# Fitting a nanobody to a Roadblock/LAMTOR2 domain

The surface this nanobody covers combines exposed hydrophobic side chains, a strand edge and a rim of charged residues. It belongs to a Roadblock/LAMTOR2 domain-containing protein from Thermofilum sp. ex4484_82. All structures and effects on binding described here are computed, not measured.

Target sequence: MERFNEIKNFLQKESMNTTGVEAITLVSVEGLPLVSATSLKVDDVAVSAMTSAMLAIGEKASKELERGNLIKILVEGEKGYIVATQVNSSAILTVLTKKNVNLGLIFLKMKQLANKISNLLPKIS

Starting nanobody: QVQLVETGGGSVQAGDSLTLSCAASERTDDIPYLGWYRQVPGKEREPVAALYVHVDRTNYADSVEGRFTISRDNAKNTMYLRMSSLKPEDTAVYYCAAAELGPRGLTPTYWGQGTQVTVSS

In silico complex, binder last:
């Protein structure tokens, strides 16, 4: 069974079933694209590199400013949101959305999806 | 577990084309990254071309962009590097590589033995 093809199917399904989702990308921690599903023309390489950089900074900031371990990052732009969270020690999940979305639903769906993906990826110690 | 074998190297003249092949001993369906690297003696191995399998994206070193093309044939379990407009600076041992997702992300785990490409002026 191809784990990454199964993950791609999960991302595609969520992208189609969740209103306002424009792209979902699974990214390696060093910023390389692993799997993507998008309804827009999105530069997966750029998304992956920026996602990795944002999480690295967020993790450092959260620890140094005594907010604890990083859970997720939210970037609010004029045209929508970028939400990123760590799936495991090796992979990051990133979602790009339109502005008019239910963020609570987006966060819930991302958590569910991250858990599914983590169960498919090799356990990394 | 995956063995990679490069073929297709050789000696050519500047301006010529050459296609390298990389055959894998097992299916690489669950491998997210395939790539070509090259090494000139006394220097570090450098990336040349990358294929991010599950996003269908390629990336190339600036020095080969527009001249080299990486591709893959799943049915034959084989990856290719088509090199055109070859220059003497392209002379190197070329390696194919595959990376699994590990603790440090995508780090090449499997390497071929290498094939020599020599480009004469």
């Amino acid at each position: 069974m191809e784990r990454f093809n199964e993950i791609k199917n999960f991302l595609q399904k969520e992208s189609m079933n969740t209103t306002g989702v424009e792209a979902i990308t699974l990214v390696s921690v060093e910023g390389l694209p692993l799997v993507s599903a998008t309804s827009l023309k999105v530069d997966d390489v750029a998304v992956s590199a920026m996602t990795s950089a944002m999480l690295a900074i967020g993790e450092k900031a959260s620890k140094e400013l005594e907010r604890g371990n990083l859970i997720k990052i939210l970037v609010e732009g004029e045209k929508g949101y970028i939400v990123a969270t760590q799936v495991n020690s090796s992979a990051i999940l990133t979602v790009l959305t339109k502005k008019n979305v239910n963020l609570g639903l987006i966060f819930l769906k991302m958590k569910q999806l991250a858990n599914k993906i983590s169960n498919l990826l090799p356990k990394i110690s | 577990q995956v063995q990679l074998v490069e073929t297709g190297g050789g000696s050519v003249q500047a301006g010529d084309s050459l296609t390298l092949s990389c055959a894998a001993s097992e299916r690489t369906d669950d491998i997210p990254y395939l790539g070509w690297y090259r090494q000139v003696p006394g220097k570090e191995r450098e990336p040349v071309a990358a294929l991010y399998v599950h996003v269908d994206r390629t990336n190339y070193a600036d020095s080969v962009e527009g001249r080299f093309t990486i591709s893959r044939d799943n049915a034959k379990n084989t990856m290719y590097l088509r090199m055109s407009s070859l220059k003497p600076e392209d002379t190197a041992v070329y390696y194919c590589a595959a990376a699994e997702l590990g603790p440090r992300g995508l780090t090449p785990t499997y390497w071929g033995q290498g094939t020599q490409v020599t480009v004469s002026s």

Numbering runs sequentially along each chain, not by an antibody convention. On the target, helical F4 lies near L32, P33 and the strand L34 to S36, with E2, R3, K8, D43 and D44 around them. Every mutation is in the binder, and each trial builds on the best design so far, initially the starting nanobody.

## Trial 1: P to V at position 32, H to N at 54, G to F at 105

Binder P32 in CDR1 and H54 in CDR2 both rest on target F4, P32 also meeting L34. G105 in CDR3 grazes target S28, V29 and E30. The predicted advantage goes to the starting design, by a wide margin. The variant has no reliable pose; losing two rings beside F4 may contribute.

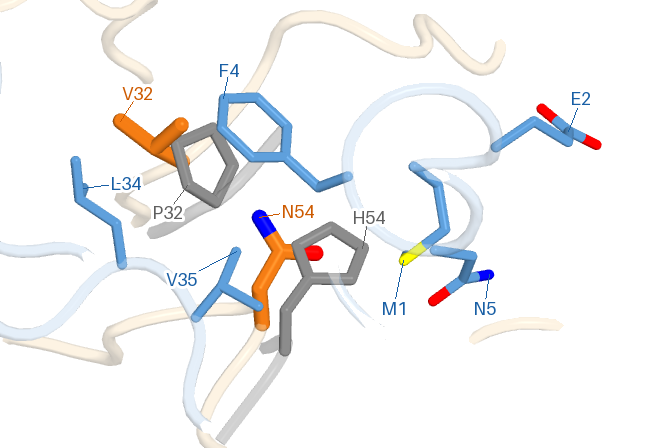
Mutations at positions 54 and 32 near target F4 and L34, with old side chains gray, new ones orange and target residues blue. These views use one predicted model apiece and draw its polar contacts as dashes; the description keeps to bonds found in a majority of the models.

## Trial 2: P to F at position 32, V to I at 55, G to H at 105

P32 and G105 sit as before, while binder V55 lies against target P33, V35 and S36. When these mutations are introduced, the modelled complex is much weaker, with no dependable placement. All three add bulk, so crowding is plausible.

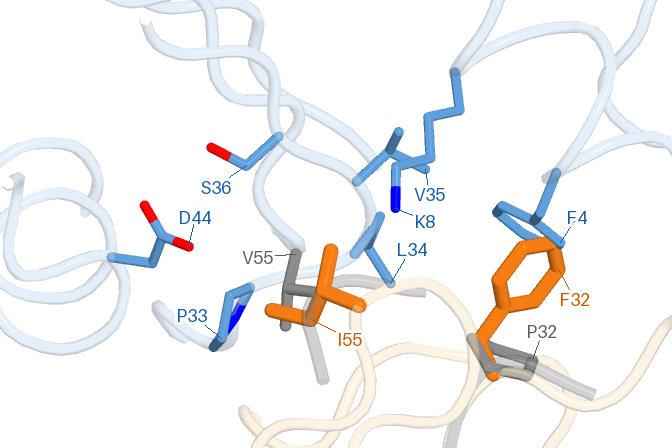
Mutations at positions 55 and 32, overlaid on the earlier pose near target F4 and P33.

## Trial 3: V to F at position 55, L to V at 101

V55 adjoins the target strand, and binder L101 nestles among target F4, S28, L34, S90 and L121. This variant's predicted binding is far below that of the best design so far. No credible pose emerges. Phenylalanine may crowd one site while valine underfills the other.

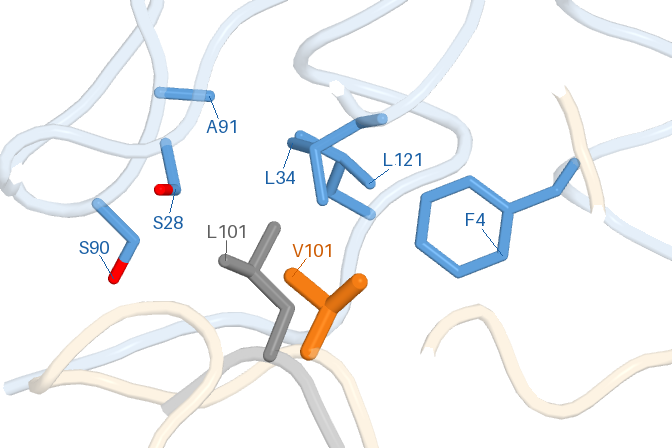
L to V at position 101, overlaid on the earlier pose near target F4, L34 and L121.

## Trial 4: D to S at position 30, R to Y at 57, G to Y at 102

Binder D30 forms a salt bridge with target R3 and hydrogen-bonds to the backbone of R3 and F4. R57 skims target D43 to V45, and the G102 backbone bonds to target S90. Computed binding falls steeply, and the placement is uncertain. Serine cannot keep the salt bridge, though either tyrosine could also matter.

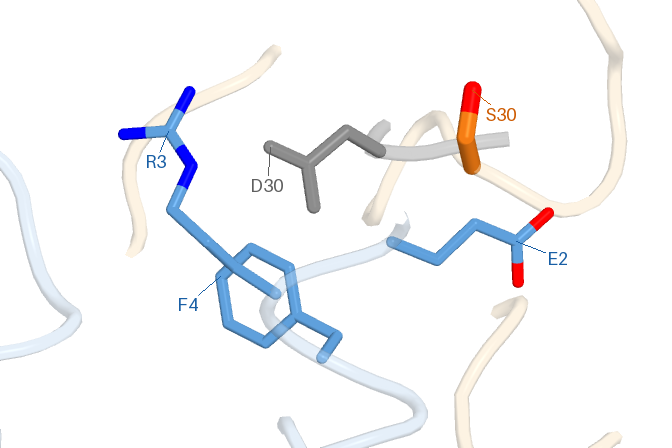
D to S at position 30, overlaid on the earlier pose near target R3 and F4.

## Trial 5: H to V at position 54, R to Y at 57

H54 leans on target F4, and R57 brushes the target's acidic pair, D43 and D44. If these mutations were made, binding would be expected to suffer badly. No trustworthy pose results, perhaps because valine offers F4 no ring and tyrosine offers the acids no charge.

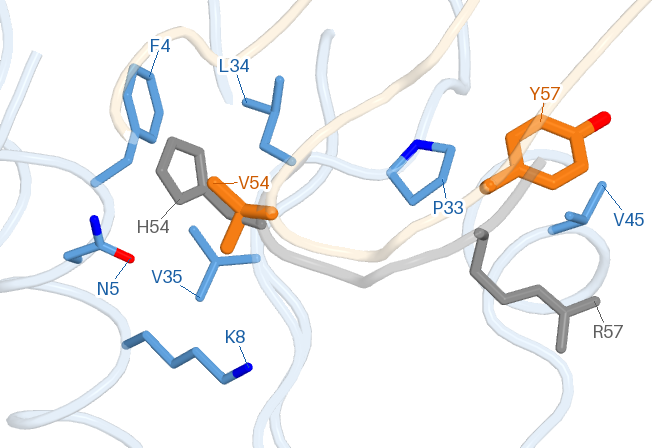
Mutations at positions 54 and 57 near target F4 and V45.

## Trial 6: D to E at position 29, V to F at 55

Binder D29 touches the like-charged target E2, and V55 contacts the strand. The prediction strongly favors the best design so far, leaving the variant without a settled pose. Glutamate presumably preserves the repulsion, and phenylalanine may again be too large.

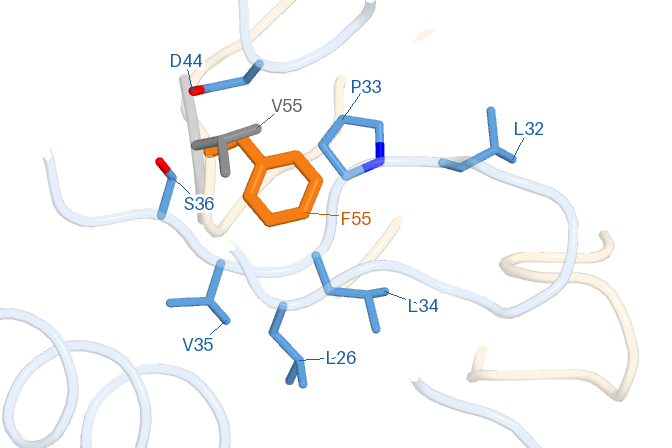
V to F at position 55, overlaid on the earlier pose near target P33, V35 and S36.

## Trial 7: D to E at position 29, Y to W at 52, L to I at 106

D29 neighbors target E2, and binder Y52 covers target L32 and P33. Binder L106 meets target S28, L32 and L34, its backbone bonding to E30. With these mutations, the predicted complex is far weaker and cannot be placed confidently. Each preserves chemical character, which suggests that shape matters.

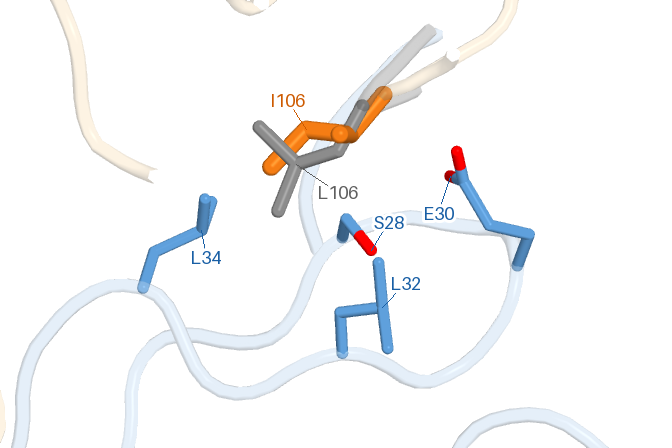
L to I at position 106 near target L32 and L34.

## Trial 8: V to I at position 55, G to A at 105, L to Y at 106

V55 contacts the target strand, G105 grazes S28 to E30, and L106 rests on L32 and L34. The variant's computed binding is much poorer, with no convincing pose. Again every side chain grows, possibly beyond the available room.

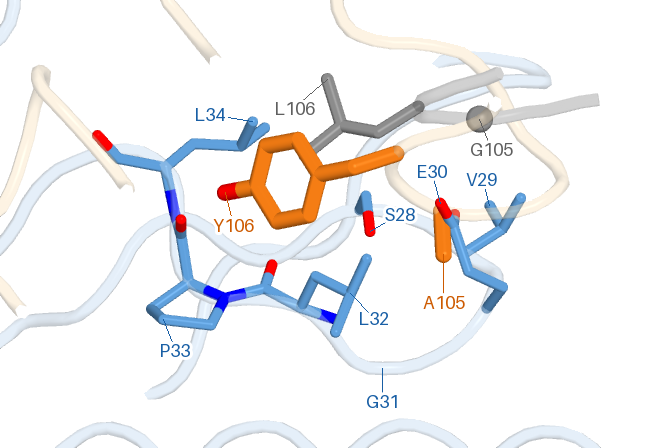
Mutations at positions 106 and 105, overlaid on the earlier pose near target E30, L32 and L34.

## Trial 9: R to P at position 27, R to S at 57, G to A at 102

Binder R27 has no persistent target contact, R57 skims D43 to V45, and G102 bonds to S90. Predicted binding is essentially flat, and the mutations are not kept. P27 makes no lasting contact, S57 grazes V45, and A102 retains the backbone bond. Binder Y52 gains target V45 and V55 gains D44, perhaps offsetting any losses.

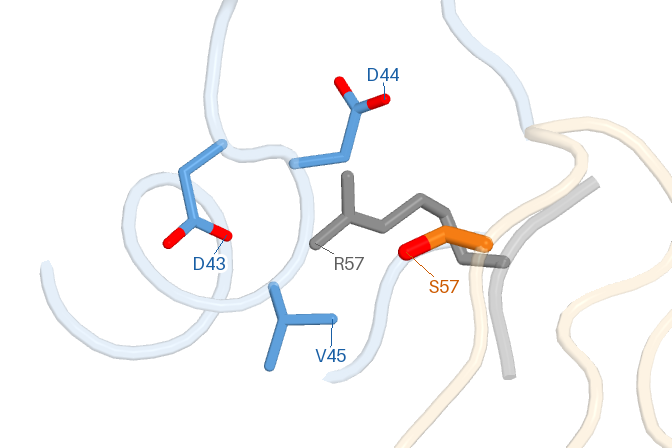
R to S at position 57 near target D43, D44 and V45.

## Trial 10: H to Y at position 54, V to A at 55

H54 touches only target F4, while V55 spans P33, V35 and S36. Making both mutations is expected to improve binding, and this becomes the best design so far.

Binder Y54 now contacts target F4, N5 and V35 and forms a backbone-to-backbone hydrogen bond with S36. A55 keeps only P33, and binder D56 gains a salt bridge with target K8. The smaller alanine may let the loop approach the strand while tyrosine covers more surface, although neither mutation is tested alone.

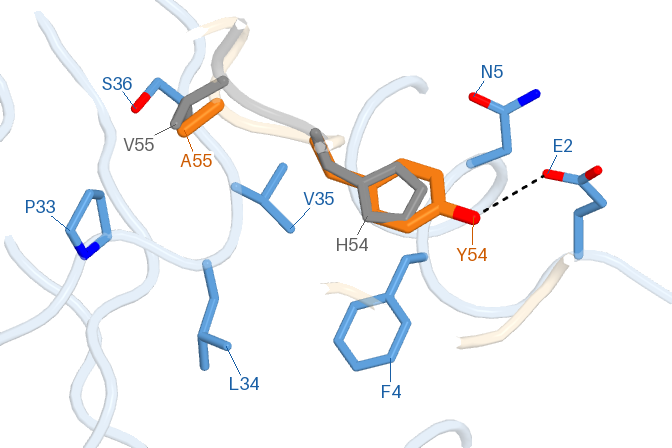
Mutations at positions 54 and 55 near target F4, N5, V35 and S36.

## Trial 11: Y to L at position 54, A to L at 55

Y54 lies between the target's helix and strand, with A55 against P33. The modelled advantage stays firmly with the best design so far. The variant lacks a reliable pose, perhaps because it loses the flat ring and adds bulk beside the strand.

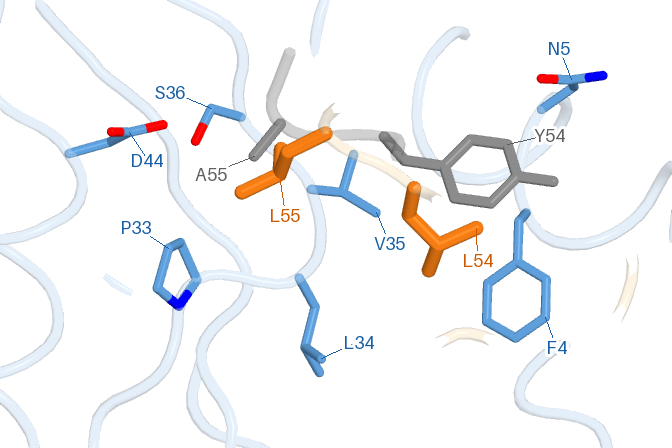
Mutations at positions 54 and 55 near target F4, P33 and V35.

## Trial 12: D to R at position 29, Y to A at 33, T to I at 107

D29 still faces target E2, whereas binder Y33 and T107 make no sustained target contact. Once these mutations are introduced, the predicted complex is tighter, and all three are carried forward.

R29 lies against E2 without a salt bridge, and A33 and I107 remain out of steady contact. Binder Y54 gains a backbone hydrogen bond to target K8, while R57 trades target V45 for D44. Relief of charge repulsion is a likely contributor, but the other two mutations could act indirectly.

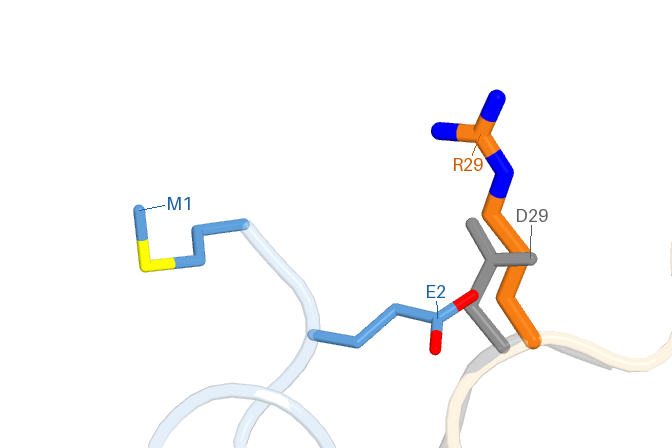
D to R at position 29 near target M1 and E2.

## Trial 13: L to V at position 101, G to E at 102

L101 contacts target F4, L34, S90 and L121, and G102 now only grazes S90 and I124. This variant's predicted binding is far weaker than that of the best design so far.

V101 keeps F4 and L34 but exchanges S90 and L121 for P122. The E102 backbone bonds to S90, binder P103 gains target P122, and A55 loses a contact with target V35. Valine probably fills the hydrophobic site less well, though glutamate may share responsibility.

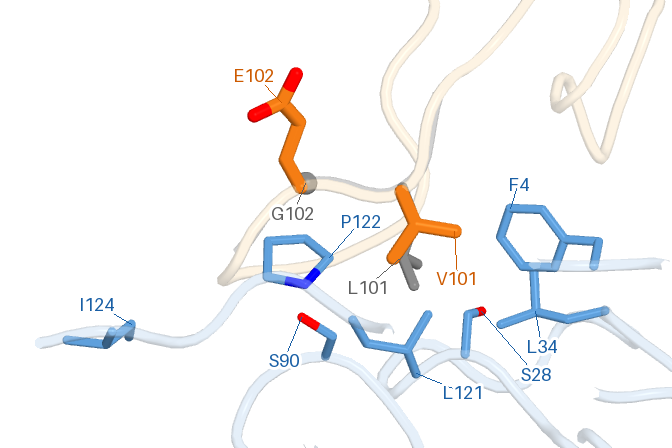
Mutations at positions 101 and 102 near target F4, S90, L121 and P122.

## Trial 14: N to A at position 59, P to Q at 103

Binder N59 brushes target V45, and P103 rests on target I124. Modelled binding drops sharply, with no secure pose. Glutamine may loosen CDR3 and suit the hydrophobic I124 less well.

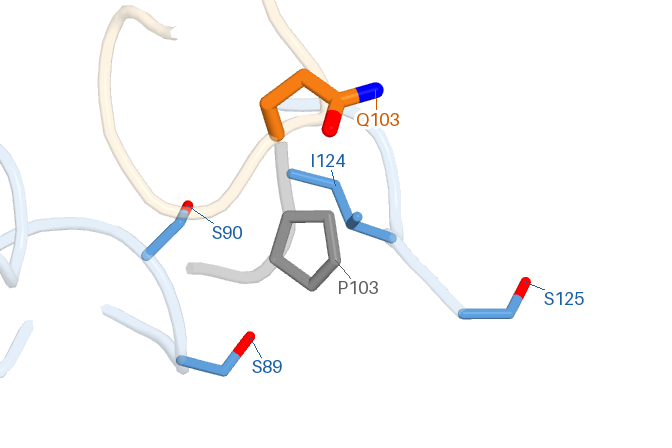
P to Q at position 103, overlaid on the earlier pose near target I124.

## Trial 15: P to D at position 32, R to H at 57

P32 sits on target F4 and L34, while R57 now forms a salt bridge with D43 and touches D44. These mutations would be expected to compromise binding severely, and the pose is unresolved. Aspartate would put charge against hydrophobic residues, and the shorter, mostly neutral histidine probably loses the salt bridge.

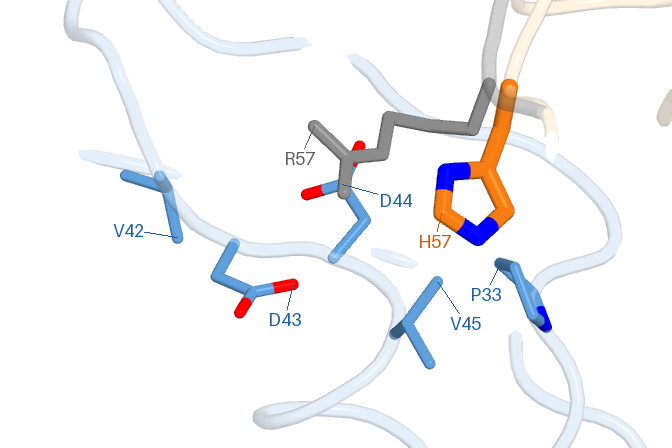
R to H at position 57, overlaid on the earlier pose near target D43 and D44.

## Trial 16: Y to W at position 54, R to N at 57

Y54 contacts target F4, N5 and V35 and hydrogen-bonds with E2, K8 and S36. R57 pairs with D43. The prediction heavily favors the best design so far, and the variant has no dependable pose. Tryptophan is larger and lacks the hydroxyl, while asparagine has no charge; either could matter.

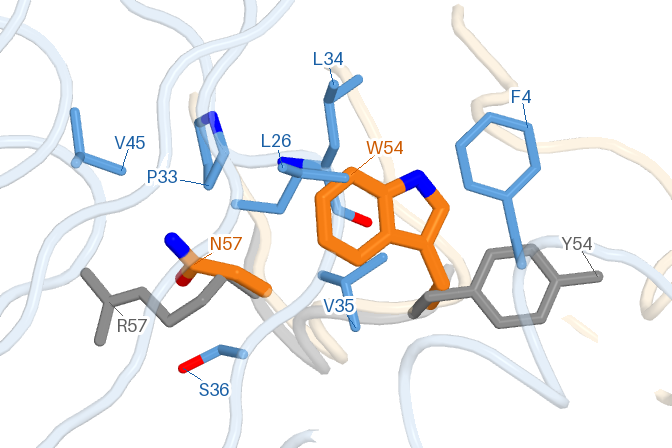
Mutations at positions 54 and 57, overlaid on the earlier pose near target F4, V35 and V45.

## What the target wants

The best design overall comes from trial 12 and carries R29, A33, Y54, A55 and I107. Its predicted binding is far better than the starting nanobody's, with moderate confidence in the interface.

Final nanobody: QVQLVETGGGSVQAGDSLTLSCAASERTRDIPALGWYRQVPGKEREPVAALYVYADRTNYADSVEGRFTISRDNAKNTMYLRMSSLKPEDTAVYYCAAAELGPRGLIPTYWGQGTQVTVSS

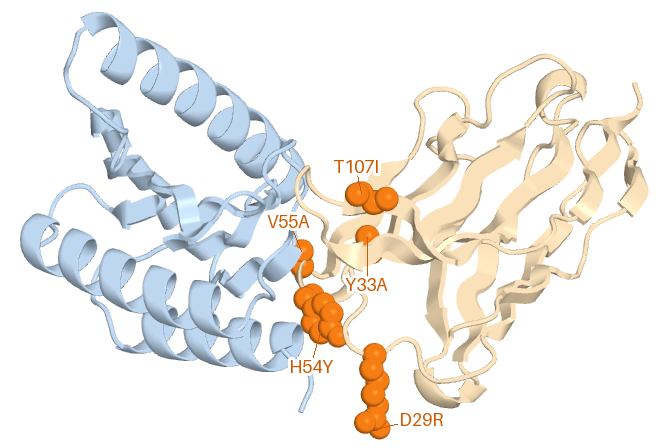
The final complex, with the target pale blue, the binder pale orange and the mutated side chains as orange spheres.

The predictions favor close hydrophobic cover of target F4 and L32 to V35, supplied by binder P32, Y52, Y54, L101 and L106, with P103 on target I124. Tyrosine at position 54 does best beside a small residue at 55, where the loop meets the strand edge. Around the rim, they favor binder D30 against target R3, D56 against K8, and a residue that is not acidic at position 29, facing E2. R57 pairs with target D43, although an earlier variant with serine there holds level.

The predictions discourage bulk at binder positions 55 and 102, shortening L101, and replacing P32, P103 or G105. Because mutations are always tested in groups, these preferences for individual positions remain inferences.